The surface this binder covers belongs to a YCII-related domain-containing protein. It runs along a helical stretch and its adjoining loops, where proline, tryptophan and leucine lie among glutamates, and continues to a strand, a second helix and the start of the chain.

The target sequence is: MIKLILFCEYFIPEMHREAYHEWVQSHPELWLGIKLLENTEQPGIYVELQSTATIEEAAKLEKERREGRSWNEMIQWVKGNDEGLRIWIFRPVAIND

The starting minibinder, 89 residues long, is: SEEAERAVEQGIEEAEEILKSRGEEEKARKVVEAAREEWRKVSEEEGLSAEERFRRVAIKALRLARELGIPRDTVSEVYQAFAEILEAL

Every structure and outcome we discuss is a model's prediction rather than an experimental finding.

The binder meets the target with helices 3 and 4. From helix 3, Ile59, Leu62, Arg63 and Arg66 gather around target Glu29, while Glu51 pairs with target Lys3. From helix 4, Arg72 pairs with target Glu22, and Tyr79 and Leu86 rest against target Leu32. We compare each design with the best so far, the parent sequence, which changes only when a design improves on it.

Does the I59S design bind more tightly or more loosely than the starting sequence? Far more tightly, the model predicts, and it becomes the parent sequence. In helix 3, Ile59 lies against target Glu29 and Leu32, whereas serine hydrogen-bonds to the backbone of Glu29. Binder Phe82 also reaches Leu32, and binder Glu52 approaches the like-charged target Glu57. Satisfying a backbone polar group, which isoleucine cannot do, plausibly helps seat the helix.

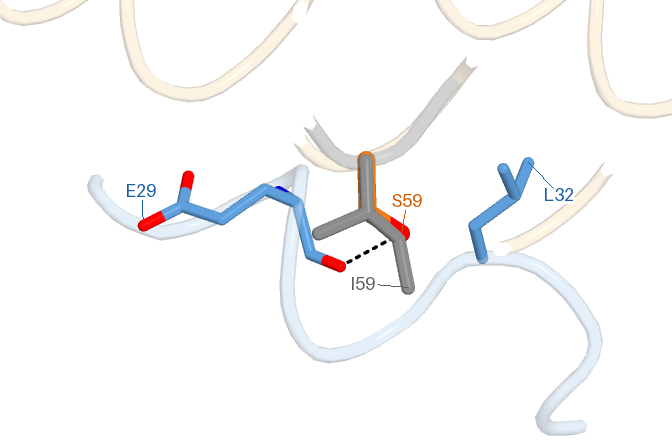
The I59S substitution beside target Glu29 and Leu32, with the old side chain in gray, the new one in orange and target residues in blue. In every panel, a dashed line is a polar contact in that particular model; the text counts only contacts that most of the models share.

How does S59N alter the interaction? The predicted interaction is greatly diminished, so serine stays. Where Ser59 bonds to the target backbone, the asparagine design cannot be placed reliably at all. Polarity alone seems insufficient; the reach and geometry of the bonding group probably matter.

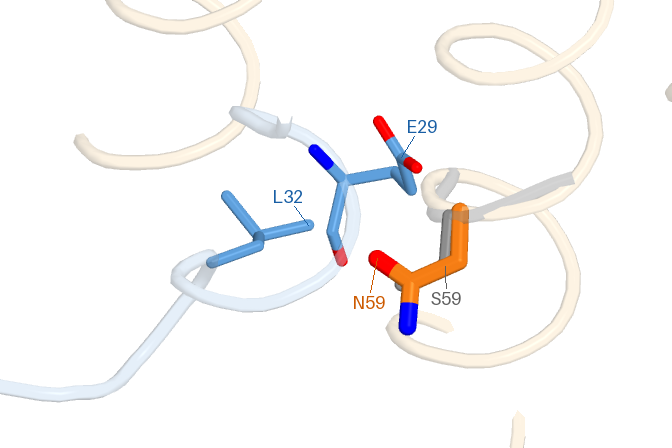
The S59N substitution with target Glu29 and Leu32.

What verdict would you give L48H with S59I? Strongly unfavourable; predicted binding falls sharply. In the parent sequence, loop residue Leu48 only grazes target Glu57 and Ser59 bonds to target Glu29, but this design has no dependable bound arrangement. Restoring isoleucine removes the hydroxyl, a likely cost. The starting sequence docks with that same isoleucine, however, so His48 may add trouble of its own.

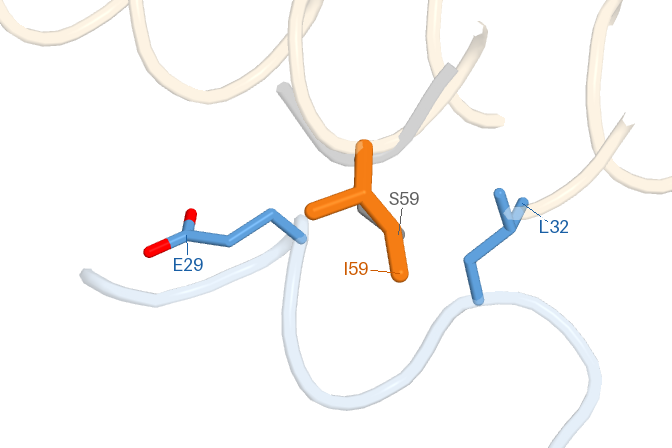
The S59I substitution with target Glu29 and Leu32.

What do E51M, R53Q, R63K and Y79F together do to binding? They severely impair it in the model, and none is kept. Met51 trades a salt bridge to target Lys3 for contact with target Ser51. Phe79 loses the tyrosine's hydrogen bond to the backbone of target Trp31 and its contact with Pro28. Lys63 still meets target Glu29, position 53 stays off the interface, and binder Arg66 shifts from target His27 to Pro28. We cannot pin the loss on any single substitution.

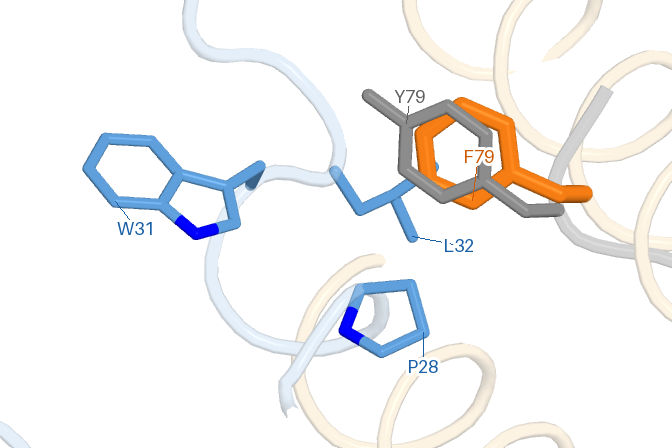
The Y79F substitution with target Pro28, Trp31 and Leu32.

Is the design with E51M and R63L a stronger binder than the parent sequence? Yes, it is predicted to be stronger, and both helix 3 substitutions carry forward. Met51 gives up the salt bridge but lies along target Lys3, Ser51 and Thr52, while Leu63 keeps the arginine's contact with target Glu29. Binder Leu62 now reaches target Leu32, and binder Val75 reaches Pro28. Broader nonpolar contact may outweigh the lost charge pair, though the credit belongs to both substitutions jointly.

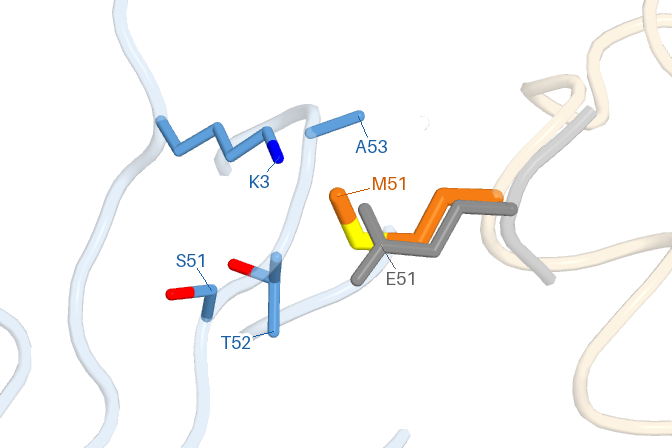
The E51M substitution with target Lys3, Ser51, Thr52 and Ala53.

Would E24L with T74V make the binder hold more tightly or more loosely? More loosely, by prediction, so the parent sequence stands. Neither position 24 in helix 2 nor position 74 in helix 4 steadily touches the target, before or after. Yet binder Arg66 loses contact with target His27, and binder Arg72 with target Gln25, which suggests an indirect effect.

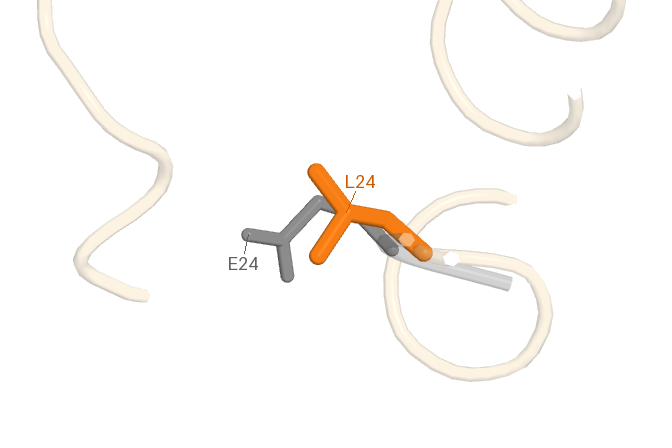
The E24L substitution, with no target residue near enough to draw.

How does Y79F on its own change the interaction? The modelled interaction is diminished, and the design is set aside. Both rings rest against target Pro28, Trp31 and Leu32, but phenylalanine lacks the hydroxyl that bonds to the Trp31 backbone. In this background that bond appears useful, and a new one from the backbone of binder Leu89 to target Lys3 does not make up the difference.

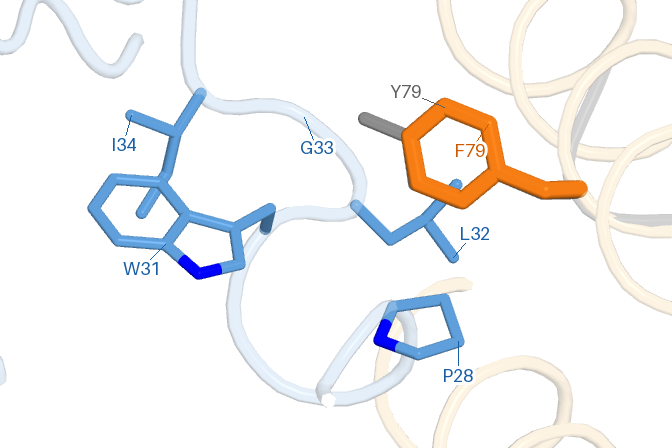
The Y79F substitution among target Pro28, Trp31, Leu32, Gly33 and Ile34.

What is your verdict on L48V, L64R, T74V and Y79F together? Favourable; predicted binding goes up, and all four enter the parent sequence. Val48 brushes target Glu57 as leucine does, and positions 64 and 74 make no lasting target contact. Phe79 again keeps the ring contacts and loses the hydrogen bond. The contacts do not explain this gain, but notice that a substitution that hurts alone can belong to a combination that helps.

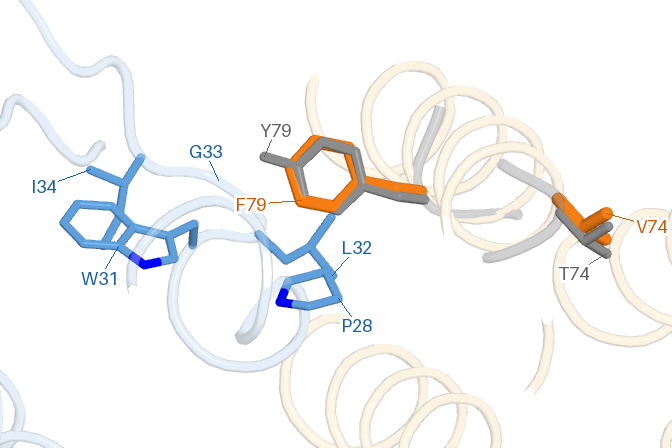
The Y79F and T74V substitutions, with target residues including Pro28, Trp31 and Leu32.

What happens to binding with S49M, E52D, L62H and L63F? It is expected to be badly impaired, and the model finds no trustworthy placement. In the parent sequence, loop residue Ser49 bonds to target Glu57 through both backbone and side chain, Glu52 lies against that same glutamate, and Leu62 and Leu63 meet target Glu29. Losing the serine hydroxyl or putting polar histidine near target Leu32 could each be costly, but we cannot separate the effects.

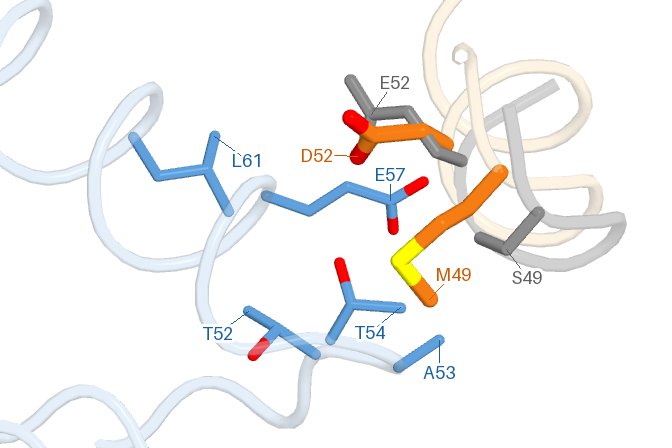
The S49M and E52D substitutions laid onto the parent sequence's pose, near target Thr52, Ala53, Thr54, Glu57 and Leu61.

Do A58S, S59H, R72H and F79V make a stronger binder? No, the prediction is a weaker one. Position 58 remains at the fringe of target Leu32, and His59 loses the backbone bond to Glu29. His72 exchanges the salt bridge with target Glu22 for a bond to the Ser26 backbone and contact with Pro28. The smaller Val79 no longer reaches target Trp31, and binder Phe82 and Leu86 come away from Leu32. The new contacts apparently fail to repay these losses.

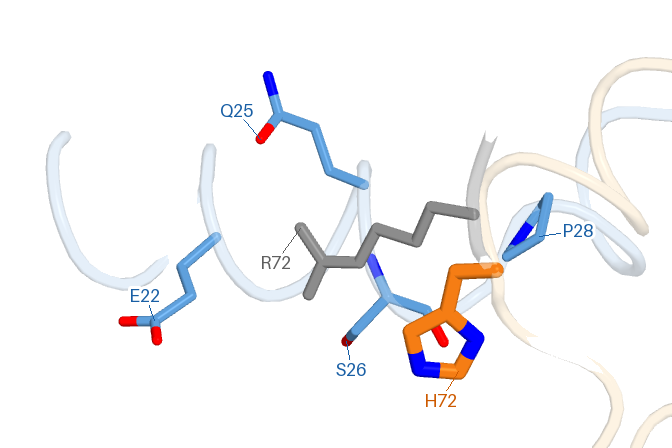
The R72H substitution with target Glu22, Gln25, Ser26 and Pro28.

Is the R66M version a better binder than the parent sequence? No, it is computed to be poorer. From helix 3, Arg66 forms a salt bridge with target Glu29, bonds to the Ser26 backbone and leans on His27. Methionine merely touches Ser26 and Pro28. Since this substitution comes alone, we can reasonably infer that the site favours arginine's charged, hydrogen-bonding tip.

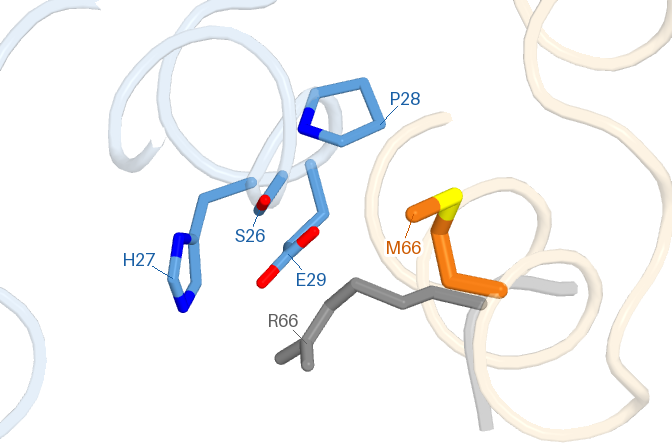
The R66M substitution with target Ser26, His27, Pro28 and Glu29.

Does L63I with F79Y tighten or loosen binding? It loosens predicted binding, so Leu63 and Phe79 stay. Tyr79 recovers its bond to the backbone of target Trp31, and Ile63 still meets Glu29. However, binder Leu62 loses target Leu32, and binder Val75 loses Pro28. Isoleucine branches close to the backbone and might shift the helix, though either substitution could contribute.

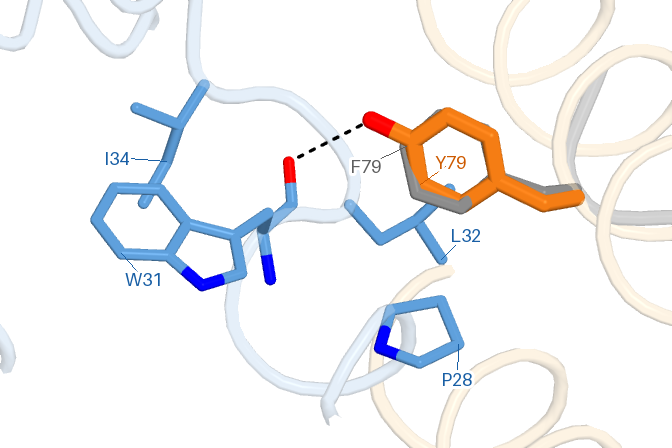
The F79Y substitution with target Pro28, Trp31, Leu32 and Ile34.

How does Q10E affect the interaction? It leaves the predicted interaction essentially unaltered and is not adopted. Position 10 sits in helix 1, where neither glutamine nor glutamate engages the target, so the added charge presumably has little to act on.

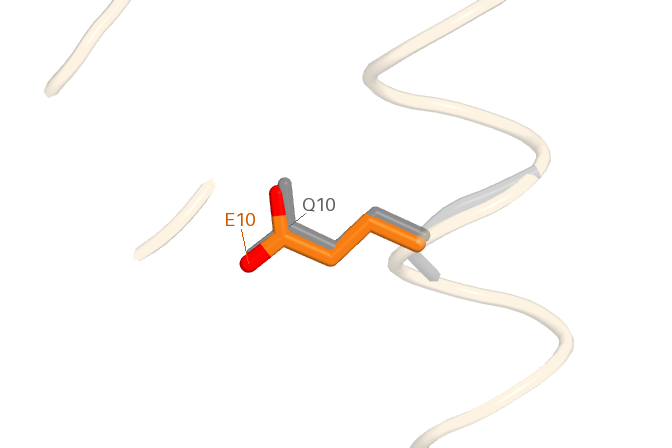
The Q10E substitution, with no target residue close enough to show.

How would you judge E13R? Neutral; modelled binding is about flat, and Glu13 stays. This reverses a charge on helix 1, but neither side chain has a steady partner on the target, which probably explains the indifference.

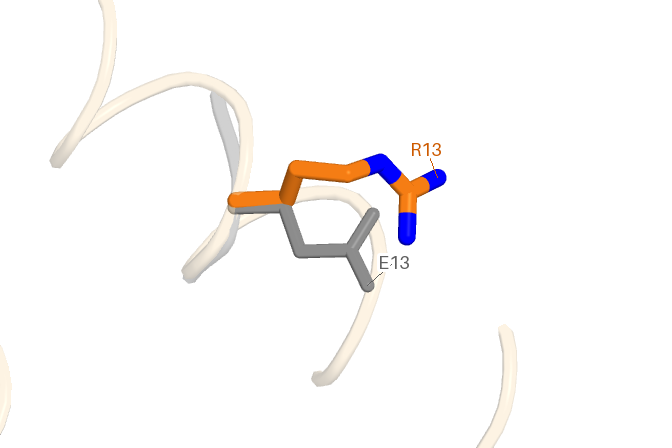
The E13R substitution, with no target residue within drawing range.

What do G47N, A58V, S59V and L89W do to binding? They greatly impair it in the prediction, leaving no reliable complex to inspect. In the parent sequence, Gly47, Ala58 and Leu89 only skim the target, whereas Ser59 bonds to its backbone. Valine cannot make that bond, which makes it a natural suspect, although added bulk at the other positions may also interfere.

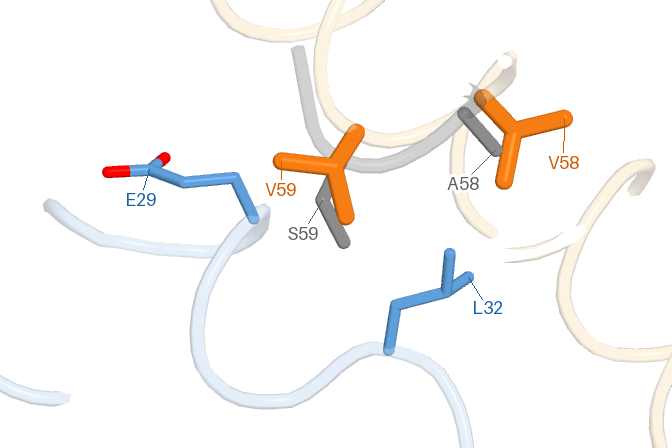
The S59V and A58V substitutions with target Glu29 and Leu32.

Is the design with S59Q and F79K stronger than the parent sequence? No, it is predicted to be roughly equivalent, and neither substitution is kept. Gln59 preserves the bond to the backbone of target Glu29, suggesting that this bond matters more than serine's small size. Lys79 touches target Pro28, Trp31 and Leu32 as the ring does, presumably through its long hydrocarbon stem. Binder Phe82 and Leu86 lose Leu32 without an evident net cost.

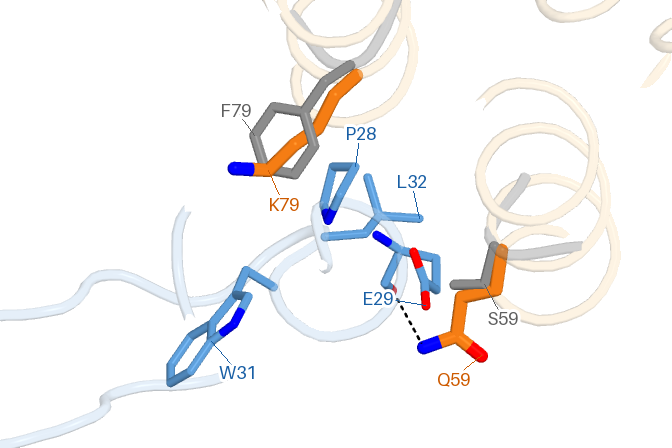
The F79K and S59Q substitutions with target Pro28, Glu29, Trp31 and Leu32.

Do G47S and L63F give us a better binder? No, the model puts it on a par with the parent sequence, which stays. Loop position 47 remains at the margin of target Glu57, and Phe63 meets target Glu29 as leucine does. There seems to be room for a ring here, but little to gain from one.

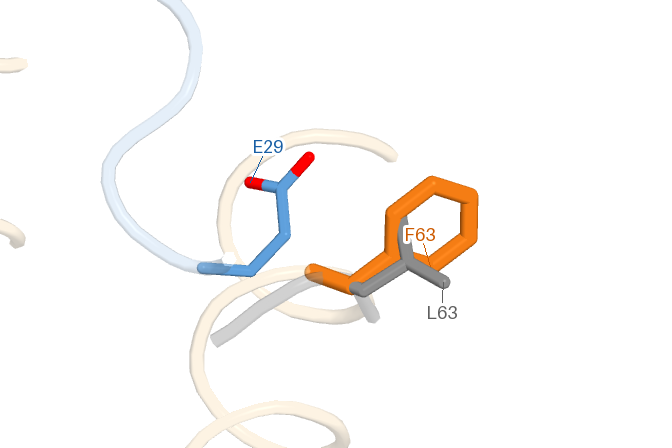
The L63F substitution with target Glu29.

Does the E5R design bind more tightly or more loosely? Neither; it is expected to bind about as well, and Glu5 stays. Both side chains lack lasting target contact, so helix 1 again appears to tolerate a change of charge.

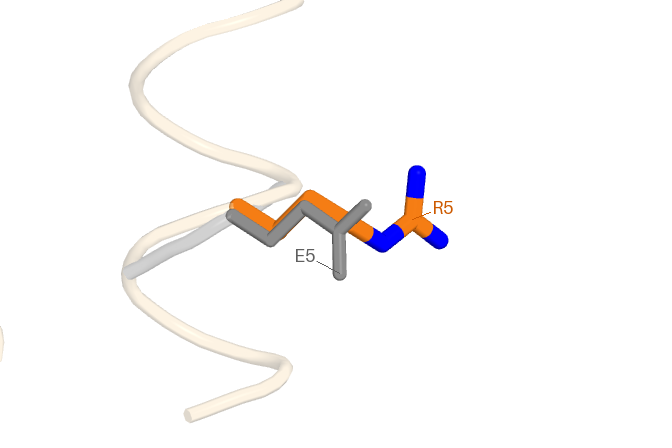
The E5R substitution, with no target residue near enough to appear.

How do E52S, R72M, F79M and L89Q alter the interaction? The computed interaction is diminished. Ser52 removes a negative charge beside target Glu57 but also most of that contact, and Gln89 stays peripheral. Met72 loses the salt bridge to target Glu22, and Met79 loses Trp31 and Leu32, leaving both against Pro28. These losses may outweigh the relieved repulsion and new hydrogen bonds from binder Arg55 to target Gln50 and the Leu32 backbone.

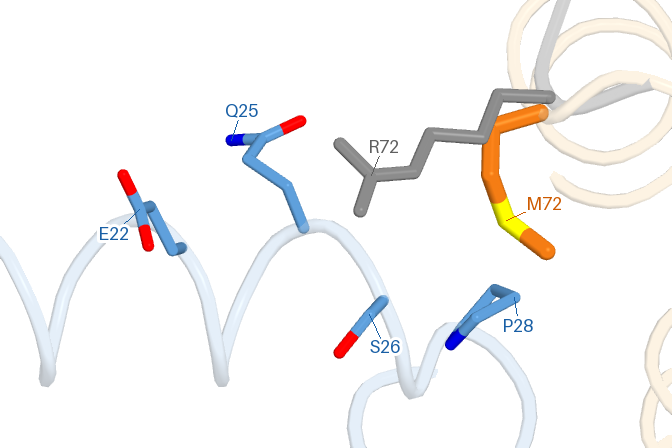
The R72M substitution with target Glu22, Gln25, Ser26 and Pro28.

The best design overall carries L48V, E51M, I59S, R63L, L64R, T74V and Y79F. It is predicted to bind far better than the starting sequence, through a confidently modelled interface.

Its sequence is: SEEAERAVEQGIEEAEEILKSRGEEEKARKVVEAAREEWRKVSEEEGVSAMERFRRVASKALLRARELGIPRDVVSEVFQAFAEILEAL

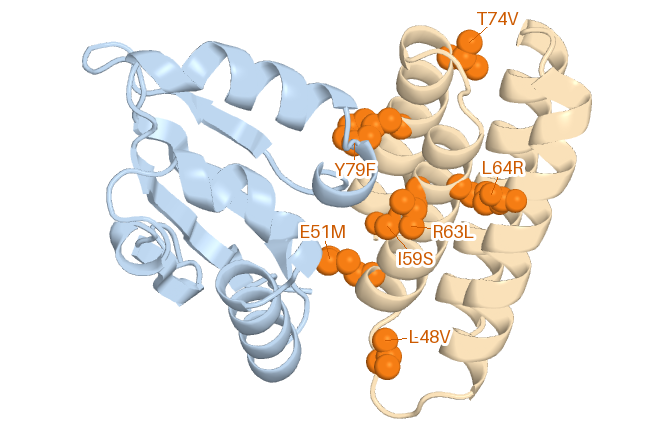
The whole final complex, with the target in pale blue, the binder in pale orange and side chains that differ from the start as orange spheres.

So what does this target want from a binder? On helix 3, the predictions favour a side chain at 59 that can hydrogen-bond to the backbone of target Glu29, with serine best supported and glutamine tolerated in one combination. They favour arginine at 66, engaging target Glu29 and Ser26. With evidence only from combined substitutions, they also favour Met51 along target Lys3 and Thr52, leucines at 62 and 63 around Glu29, Ser49 bonded to Glu57, and Arg72 paired with Glu22.

On helix 4, Val75, Phe79, Phe82 and Leu86 cover the target's nonpolar patch of Pro28, Trp31 and Leu32. Position 79 fares best when its side chain spans that patch, and the choice between tyrosine and phenylalanine may depend on the rest of the sequence. The predictions argue against isoleucine or asparagine at 59 and methionine at 66, and less directly against replacing Arg72 or putting valine or methionine at 79. The charge changes tried on helix 1 offer no predicted gain.